An aspartate on a helix of the gammaproteobacterial ethyl tert-butyl ether degradation protein EthD stood out at the site studied here, an acidic side chain flanked by lysines. EthD was the target, and the binder was an antibody Fv. All structures and binding outcomes below were predicted by computation, with no affinity measurements behind them.

Target sequence: MVYARTAFFQGTLTAPERQEFQDYMRAEVVPILQTFPGMQTLQLNFPEVIDPAGPQDLLLMMQHTYADQAAMDAALASERRTLSMHATNKILDKLAILVYHVNFQREALEPSLAK

Starting Fv: VH: DVQLQESGPSLVKPSQTLSLTCSVTGDSVTRGPWSWIRKFPGNRLEYMGFVSEEGIPNYNPSLKSRISITRDTSKNQYYLDLNSVTTEDTATYYCANLRNGYWGQGTLVTVSA VL: DIVLTQSPATLSVTPGNSVSLSCRASQSITDGIHWYQQKSHESPRLLIKYDDMLVSGIPSRFSGSGSGTDFTLSINSVETEDFGMYFCQQSISLPITFGGGTKLEIK

Backbone model:
Amino acid sequence: MVYARTAFFQGTLTAPERQEFQDYMRAEVVPILQTFPGMQTLQLNFPEVIDPAGPQDLLLMMQHTYADQAAMDAALASERRTLSMHATNKILDKLAILVYHVNFQREALEPSLAK
Amino acid sequence: DVQLQESGPSLVKPSQTLSLTCSVTGDSVTRGPWSWIRKFPGNRLEYMGFVSEEGIPNYNPSLKSRISITRDTSKNQYYLDLNSVTTEDTATYYCANLRNGYWGQGTLVTVSA
Amino acid sequence: DIVLTQSPATLSVTPGNSVSLSCRASQSITDGIHWYQQKSHESPRLLIKYDDMLVSGIPSRFSGSGSGTDFTLSINSVETEDFGMYFCQQSISLPITFGGGTKLEIK
């Protein structure tokens, strides 16, 4: 069962601050994340439209996947994870962004072919 | 307001286990890494380890298998156990959240026969 | 381990003058030096994060600078409450390490 660790970043930012956050994540954090042991995929999802019932302060949903829970736990215990937390915390502290995590068991299902 | 308070014995005999508790108020012990730091006579600070928001510990290799850091989320506390102490473990022990700059007041632990 | 070497060990200054405290790292660090003040019988107080980011509530006379292996804490117009110990700390590599400290004392 593939495991996914997901970070949800929340805050109220001006347009320049939002651009600064996105640029920083791409330039300073993603390269470190890409070196996590056992990581299979890494996705950054920047909200474009959030339904009225959704969290209007969502800035980024970032997800990385692993073959199983043991692989995910080893990545989270690694020095690379510590380095990424350090780098991320800088921009979070600067812009007053909050983050929380949810770990998912992932089911990848194929769509039915339309006729 | 976040407050950290160390508690435990002030005197421990050599070869025993030093056990300390950090009580956290105003924040959750699940929000983060929570560290143990000690200051030796002569003002040298040493990072001992932390417990992460996931409950995963990280230890200074200099303490090897002597150290254990754990937490109890229901009590909002985290703990230090340091095994097989010697007089060289005499220090002031602090609990801390280094990211946010929260420190306890420190507790002096003397290791003496 | 990253070794942080602070100099001078003791710095004597007359209040009103400015000082600079040095922290040298054994390897290059980017955005990873934090500065603390510790007065007698008190817990460390975080002053500067990530080389140069002033912590909320810390007086603006404190500032951090530096890059690579050489980092500086500057105090513009030292006040009497500023006397005490100053430590640098790195958070880039485990184990987290601290410098040996600089004692700032009245001249």
């Amino acid at each position: 069962m593939v495991y996914a660790r997901t970070a949800f970043f929340q805050g109220t930012l001006t347009a320049p601050e939002r651009q600064e956050f996105q640029d920083y994540m791409r330039a300073e954090v993603v390269p470190i994340l890409q070196t996590f042991p056992g990581m299979q995929t890494l996705q950054l999802n920047f909200p474009e439209v959030i339904d009225p019932a959704g969290p209007q302060d969502l800035l980024l949903m970032m997800q990385h996947t692993y073959a199983d829970q043991a692989a995910m736990d080893a990545a989270l215990a690694s020095e690379r994870r510590t380095l990424s937390m350090h780098a991320t915390n800088k921009i979070l502290d600067k812009l007053a962004i909050l983050v929380y995590h949810v770990n998912f068991q992932r089911e990848a299902l194929e769509p039915s072919l339309a006729k | 307001d976040v407050q950290l308070q160390e508690s435990g014995p002030s005197l421990v005999k050599p070869s025993q286990t030093l056990s300390l508790t950090c009580s956290v108020t105003g924040d959750s012990v699940t929000r983060g890494p929570w560290s143990w730091i000690r200051k030796f006579p002569g003002n040298r600070l040493e990072y001992m380890g932390f417990v992460s928001e996931e409950g995963i510990p990280n230890y200074n290799p200099s303490l090897k298998s002597r150290i254990s850091i754990t937490r109890d989320t229901s009590k909002n506390q985290y703990y230090l156990d340091l095994n097989s102490v010697t007089t060289e473990d005499t220090a002031t022990y602090y609990c801390a959240n280094l990211r946010n700059g929260y420190w306890g007041q420190g507790t002096l632990v003397t290791v003496s026969a | 381990d990253i070794v942080l070497t602070q100099s001078p060990a003791t710095l004597s200054v007359t209040p009103g003058n400015s000082v600079s405290l040095s922290c040298r790292a054994s390897q290059s660090i980017t955005d990873g030096i934090h500065w603390y003040q510790q007065k007698s019988h008190e817990s460390p107080r975080l002053l500067i994060k990530y080389d140069d980011m002033l912590v909320s509530g810390i007086p603006s006379r404190f500032s951090g600078s530096g890059s690579g292996t050489d980092f500086t804490l500057s105090i513009n117009s030292v006040e009497t409450e500023d006397f005490g110990m100053y430590f640098c700390q790195q958070s880039i590599s485990l184990p987290i390490t601290f410098g040996g400290g600089t004692k700032l004392e009245i001249k």

Residues were numbered sequentially along each chain, not by an antibody scheme. In the starting model that aspartate, target D93, formed salt bridges with heavy-chain R99 and light-chain K49. The light-chain loops lay along the helical stretch from target E79 to K94. At the other end of the site, heavy-chain E53 and E54 faced a basic patch formed by target R5 and R81. Each variant was built on and compared with the best design so far, termed the parent.

Light-chain I29→F + S91→E scored above the starting design. In CDR-L3, the serine had hydrogen-bonded to target H86, whereas the glutamate lay against that histidine and bonded to it through its own backbone. Light-chain position 29 made no stable target contact with either side chain. The surrounding interface shifted, with heavy-chain F50 reaching target T82 and light-chain Y50 leaving target H86 and N89. The gain could not be assigned to either mutation alone, and both were carried forward.

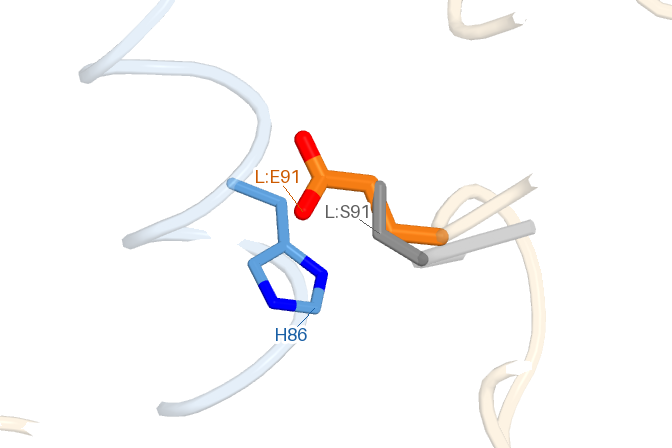
Light-chain S91→E beside target H86, with the old side chain in gray, the new one in orange and the target in blue. Here and below, any dashes link polar atoms that lie close in one sampled model; the text goes by what most predictions agree on, which may be fewer bonds.

Light-chain Y50→P + S93→D ranked far lower than the new parent. The CDR-L2 tyrosine had rested against target K90 and D93, hydrogen-bonding to the K90 backbone and to D93, while the serine only grazed target L83. The variant could not be placed reliably on the target. Loss of the ring and hydroxyl was a plausible cause, although the added aspartate may have contributed.

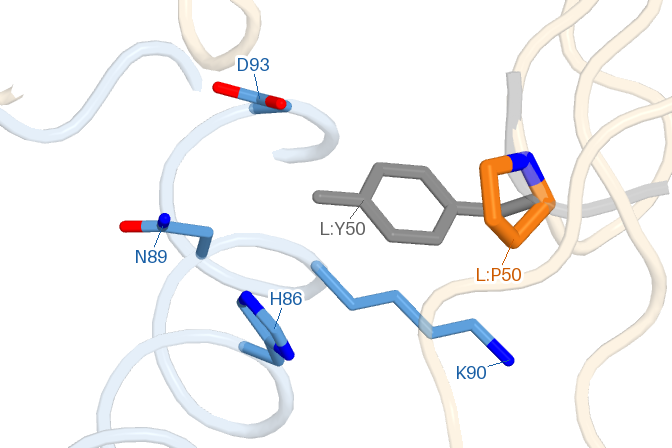
Light-chain Y50→P, overlaid on the parent's pose, with target H86, N89, K90 and D93.

Light-chain Y50→Q + M53→W was predicted to bind much more weakly. In the parent, the methionine lay against target D93 and K94, adjoining the surface covered by the tyrosine. No dependable binding mode emerged, so the new contacts were unknown. Glutamine can hydrogen-bond but lacks an aromatic face, and a tryptophan nearby apparently did not compensate.

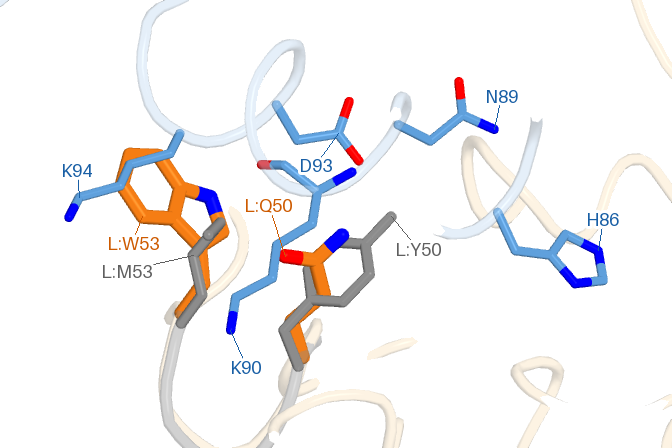
Light-chain Y50→Q + M53→W, overlaid on the parent's pose, with target H86, N89, K90, D93 and K94.

Heavy-chain I56→W + light-chain S93→L scored about level with the parent and was not retained. The tryptophan kept the isoleucine's contacts with target L76 and A77 and extended to D73, while the leucine found no lasting partner. Elsewhere, light-chain Y50 exchanged its contacts with target D93 for packing against H86 and N89. The broader reach of the tryptophan thus came with no net benefit in this combination.

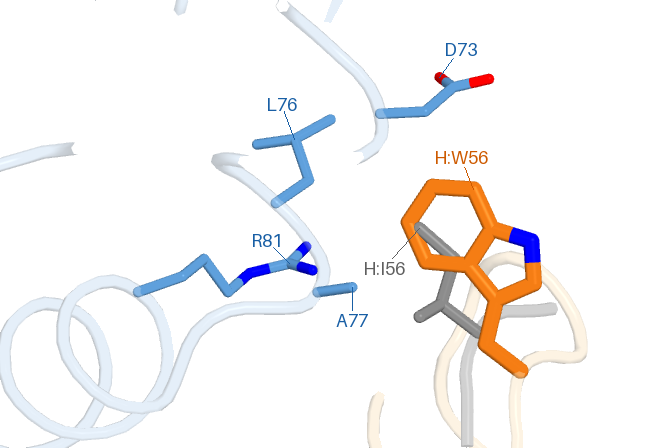
Heavy-chain I56→W near target D73, L76, A77 and R81.

Heavy-chain E53→P + R99→F underperformed severely in silico. The glutamate had paired with target R5 and R81 and hydrogen-bonded to H101, and the CDR-H3 arginine had lain against target N89 while pairing with D93. The model gave no trustworthy pose for the variant. Complementary charges were removed at both ends of the site at once, so their separate effects remained unresolved.

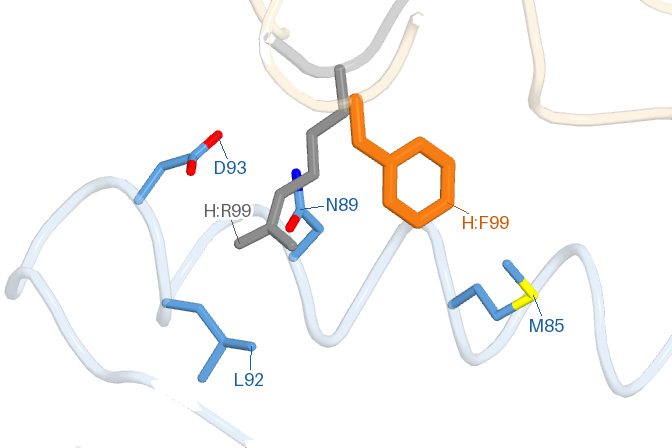
Heavy-chain R99→F with target M85, N89, L92 and D93.

Heavy-chain I56→A + light-chain Y50→N was expected to hurt binding greatly. The variant's position on the target was uncertain, leaving only the old contacts as a guide. Alanine would offer less nonpolar surface to target L76 and A77, and asparagine was probably too short to span target K90 and D93 as the tyrosine had.

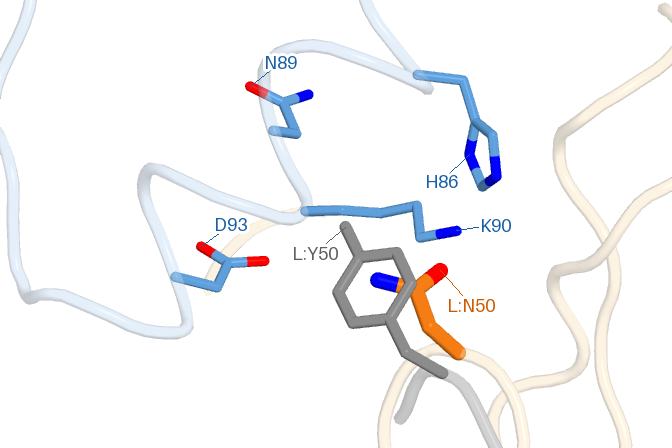
Light-chain Y50→N with target H86, N89, K90 and D93.

Heavy-chain E53→D + light-chain L94→P scored below the parent. The shorter acid kept the salt bridge to target R81 but no longer reached R5 or H101. In CDR-L3, the leucine had covered target E79, T82 and L83, of which proline retained only L83. New contacts elsewhere, including a hydrogen bond from heavy-chain N58 to target T82, apparently did not offset these losses. Either mutation could have been responsible.

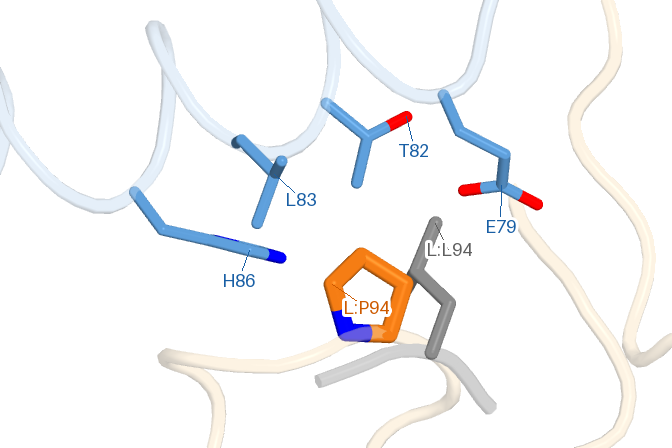
Light-chain L94→P against target E79, T82, L83 and H86.

With light-chain Y50→E + M53→Y, the design ranked far lower. Both replaced residues had touched target D93, and without them no reliable complex was obtained. A glutamate might suit target K90, but it would also bring negative charge close to D93 while removing the aromatic ring. The effect of the accompanying tyrosine could not be separated out.

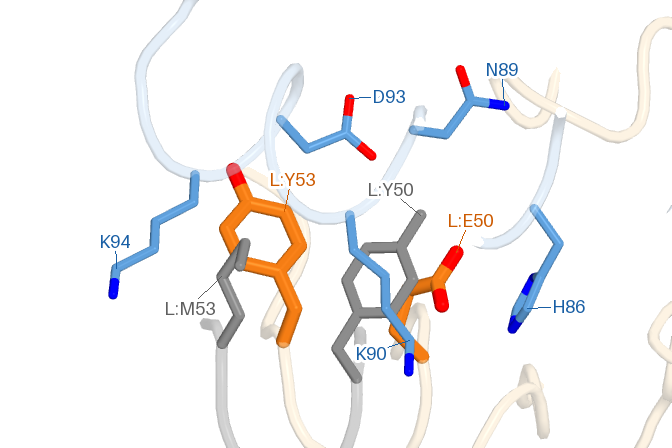
Light-chain Y50→E + M53→Y with target H86, N89, K90, D93 and K94.

Heavy-chain N58→H + light-chain D31→G was predicted to bind more tightly. The CDR-H2 asparagine had only brushed target T82, whereas histidine hydrogen-bonded to it and rested against A77. The glycine gave up the aspartate's salt bridge to target K90, which was therefore dispensable in this combination. Heavy-chain F50 also gained contact with target M85, and light-chain Y50 bonded to the backbone of target N89. The histidine's larger polar ring offered a plausible explanation, but it was not tested alone. Both mutations entered the parent.

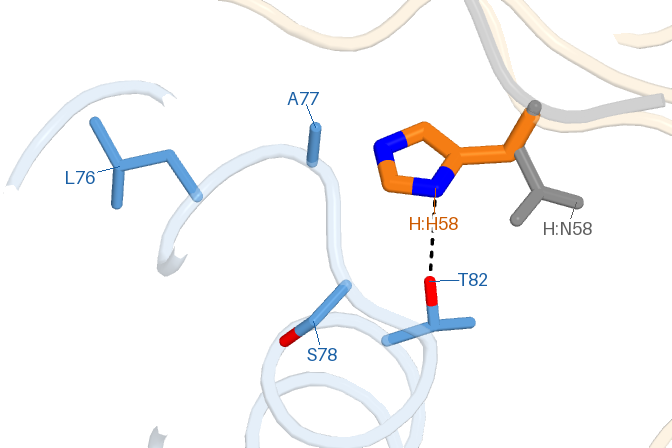
Heavy-chain N58→H beside target L76, A77, S78 and T82.

Heavy-chain E53→N left the ranking essentially unchanged, and the parent kept its glutamate. The asparagine made no persistent target contact, forfeiting the salt bridges to target R5 and R81 and the hydrogen bond to H101. Those interactions seemed to add little, perhaps because neighboring heavy-chain E54 already supplied negative charge to the patch. In hindsight, this cast more suspicion on light-chain L94→P than on heavy-chain E53→D, although that pair was tested on a different parent.

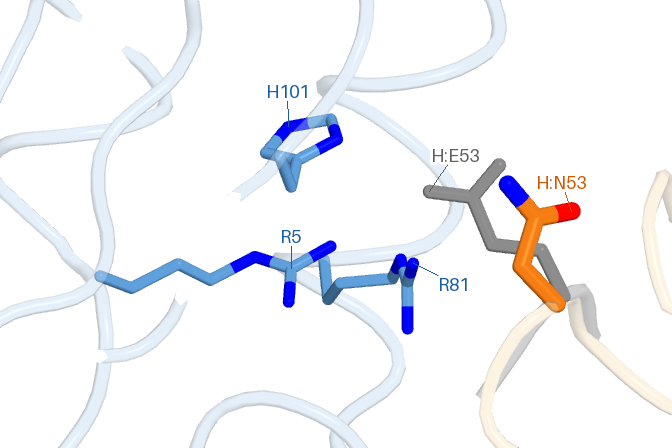
Heavy-chain E53→N near target R5, R81 and H101.

The single mutation light-chain K49→L scored far below the parent. This framework lysine had formed a salt bridge with target D93, and the leucine variant had no well-defined placement on the target. Leucine retains a hydrocarbon chain but cannot pair with a carboxylate. The result suggested that the positive charge mattered even with heavy-chain R99 still available to the same aspartate.

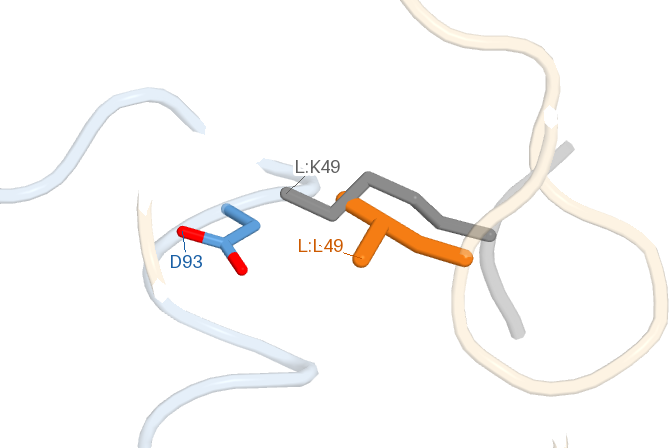
Light-chain K49→L with target D93.

Heavy-chain P33→D outperformed the parent in silico and was carried forward. The CDR-H1 proline had leaned on target M85, while the aspartate formed a salt bridge with target R81. At the same time, heavy-chain E53 lost its bridges to target R5 and R81, and heavy-chain F50 lost contact with target M85. An acid at heavy-chain position 33 appeared better placed to engage the arginine than one at position 53, enough to outweigh the lost nonpolar contact.

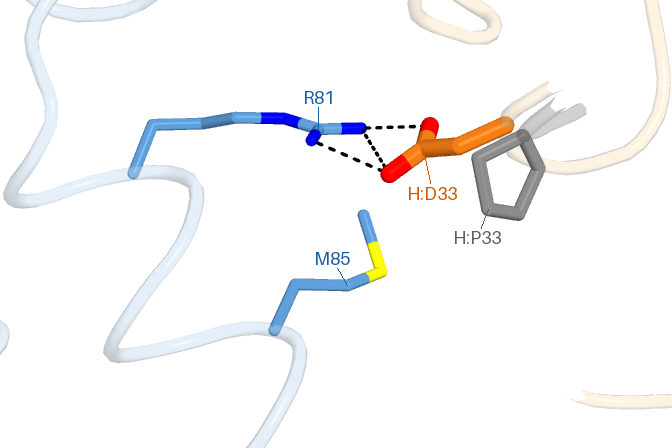
Heavy-chain P33→D beside target R81 and M85.

Weaker binding was predicted for light-chain L94→R. Like the leucine, the arginine lay against target E79 and T82, but it lost L83 and formed no salt bridge with E79 despite the opposite charge. The bond from light-chain Y50 to the backbone of target N89 also disappeared. Together with the earlier proline variant, this suggested a preference for a nonpolar side chain able to span the whole patch.

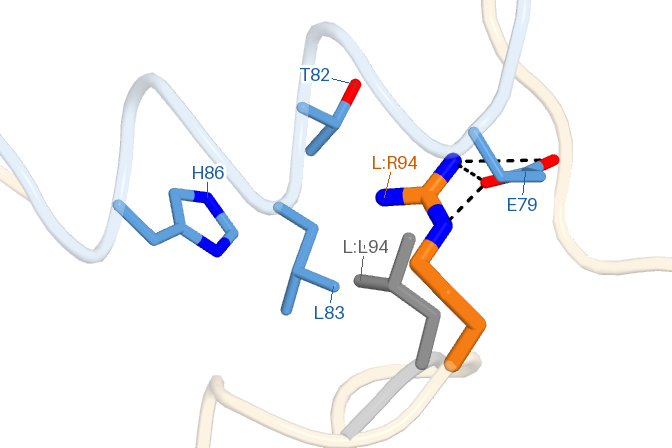
Light-chain L94→R against target E79, T82, L83 and H86.

Heavy-chain R99→Q + light-chain Y50→F ranked much lower than the parent. Glutamine preserved the packing and hydrogen bond at target N89 but lost the salt bridge to D93. Phenylalanine still covered target K90 and D93 and now lay against N89, yet the hydrogen bonds to D93 and the N89 backbone were gone. Light-chain M53 also moved from target D93 to K90. Because most packing survived, the lost polar interactions around D93 were the likely cause, with each mutation's share unknown.

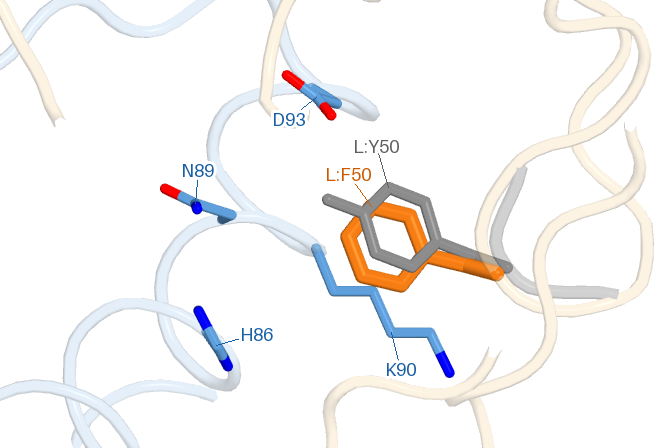
Light-chain Y50→F with target H86, N89, K90 and D93.

On its own, light-chain Y50→D was expected to hurt binding severely. The aspartate still touched target K90, but it lost the tyrosine's hydrogen bonds and placed its carboxylate close to that of target D93. This variant isolated the importance of the position. Charge repulsion probably added to the loss of the ring and hydroxyl, though it could not explain the earlier variants with neutral replacements.

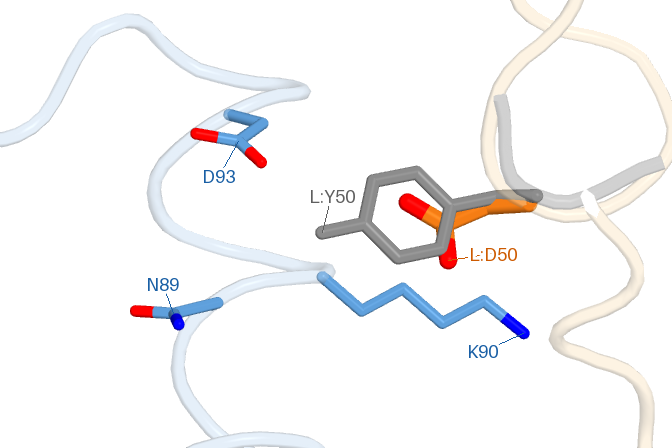
Light-chain Y50→D beside target N89, K90 and D93.

Heavy-chain D33→Y underperformed the parent by a wide margin in silico. The tyrosine exchanged the salt bridge to target R81 for packing against M85 and H86. Heavy-chain E53 paired with R81 again without rescuing the design. Meanwhile, light-chain E91 lost its backbone bond to target H86, and light-chain I96 lost contact with that histidine. The bulky ring may therefore have both removed a useful charge and disturbed the fit of CDR-L3.

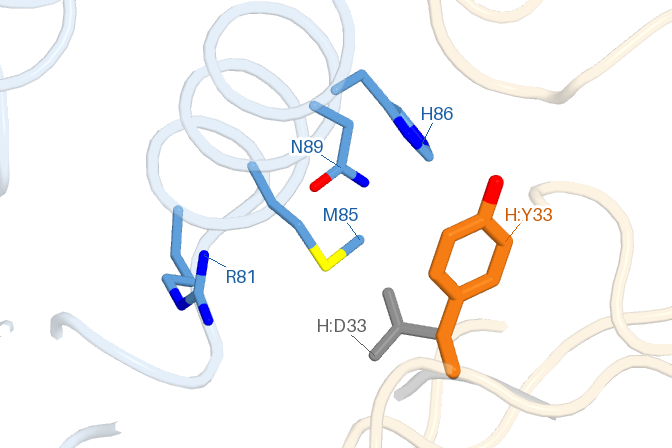
Heavy-chain D33→Y with target R81, M85, H86 and N89.

Light-chain Y50→E + L94→F scored far below the parent. The glutamate retained only the contact with target K90, leaving D93 and the N89 backbone without the tyrosine's bonds. The phenylalanine scarcely reached target E79 and missed T82 and L83, suggesting that hydrophobicity without leucine's shape was insufficient. Light-chain E91 gained a hydrogen bond to target H86, but packing was lost elsewhere at target T82, H86 and K94. Both mutations may have contributed.

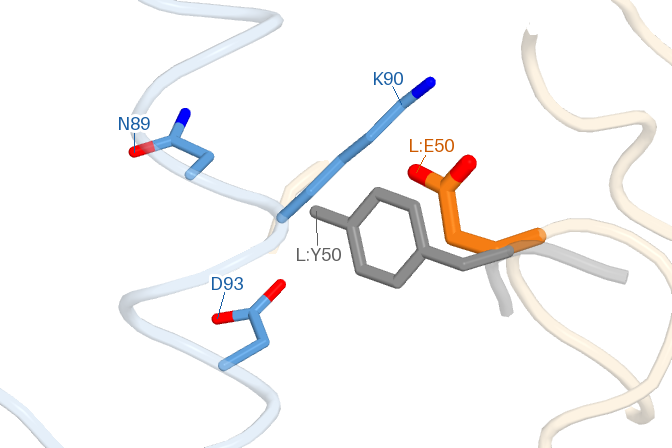
Light-chain Y50→E beside target N89, K90 and D93.

The best design overall combined heavy-chain P33→D + N58→H with light-chain I29→F + D31→G + S91→E. It ranked far higher than the starting Fv, and its interface was predicted with confidence.

Final Fv: VH: DVQLQESGPSLVKPSQTLSLTCSVTGDSVTRGDWSWIRKFPGNRLEYMGFVSEEGIPHYNPSLKSRISITRDTSKNQYYLDLNSVTTEDTATYYCANLRNGYWGQGTLVTVSA VL: DIVLTQSPATLSVTPGNSVSLSCRASQSFTGGIHWYQQKSHESPRLLIKYDDMLVSGIPSRFSGSGSGTDFTLSINSVETEDFGMYFCQQEISLPITFGGGTKLEIK

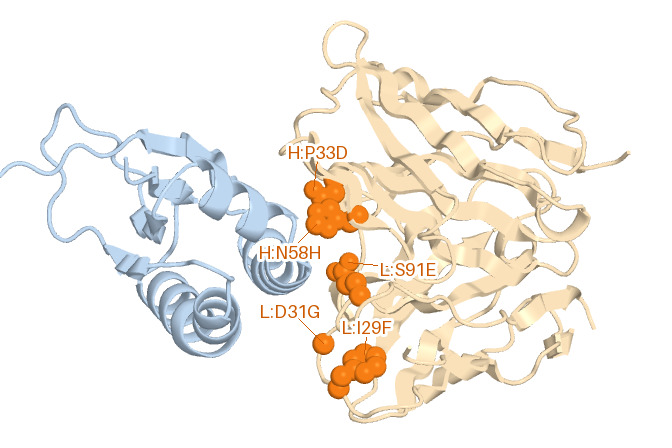
The whole final complex, with the target in pale blue, the binder in pale orange and side chains that differ from the start as orange spheres.

Above all, the predictions favored a binder that surrounded target D93 with positive charge and hydrogen-bond donors: lysine at light-chain position 49, tyrosine at light-chain position 50 and arginine at heavy-chain position 99. Single mutations supported the lysine and tyrosine, whereas the arginine was changed only in pairs, as was the adjacent light-chain M53. At the basic patch, they favored a small acid at heavy-chain position 33 facing target R81, alongside the untested heavy-chain E54.

Between these charged regions, the preferred design placed leucine at light-chain position 94 across target E79, T82 and L83, and a sizeable nonpolar residue at heavy-chain position 56 against target L76 and A77. Heavy-chain H58 bonded to target T82 and light-chain E91 lay against target H86, though each arrived with another mutation. The salt bridges from heavy-chain E53 and light-chain D31 appeared expendable. Changes to avoid, according to the models, were removing the polar partners of target D93, placing an acid beside it, putting a bulky ring at heavy-chain position 33 and replacing light-chain L94 with a side chain that covered less of its patch.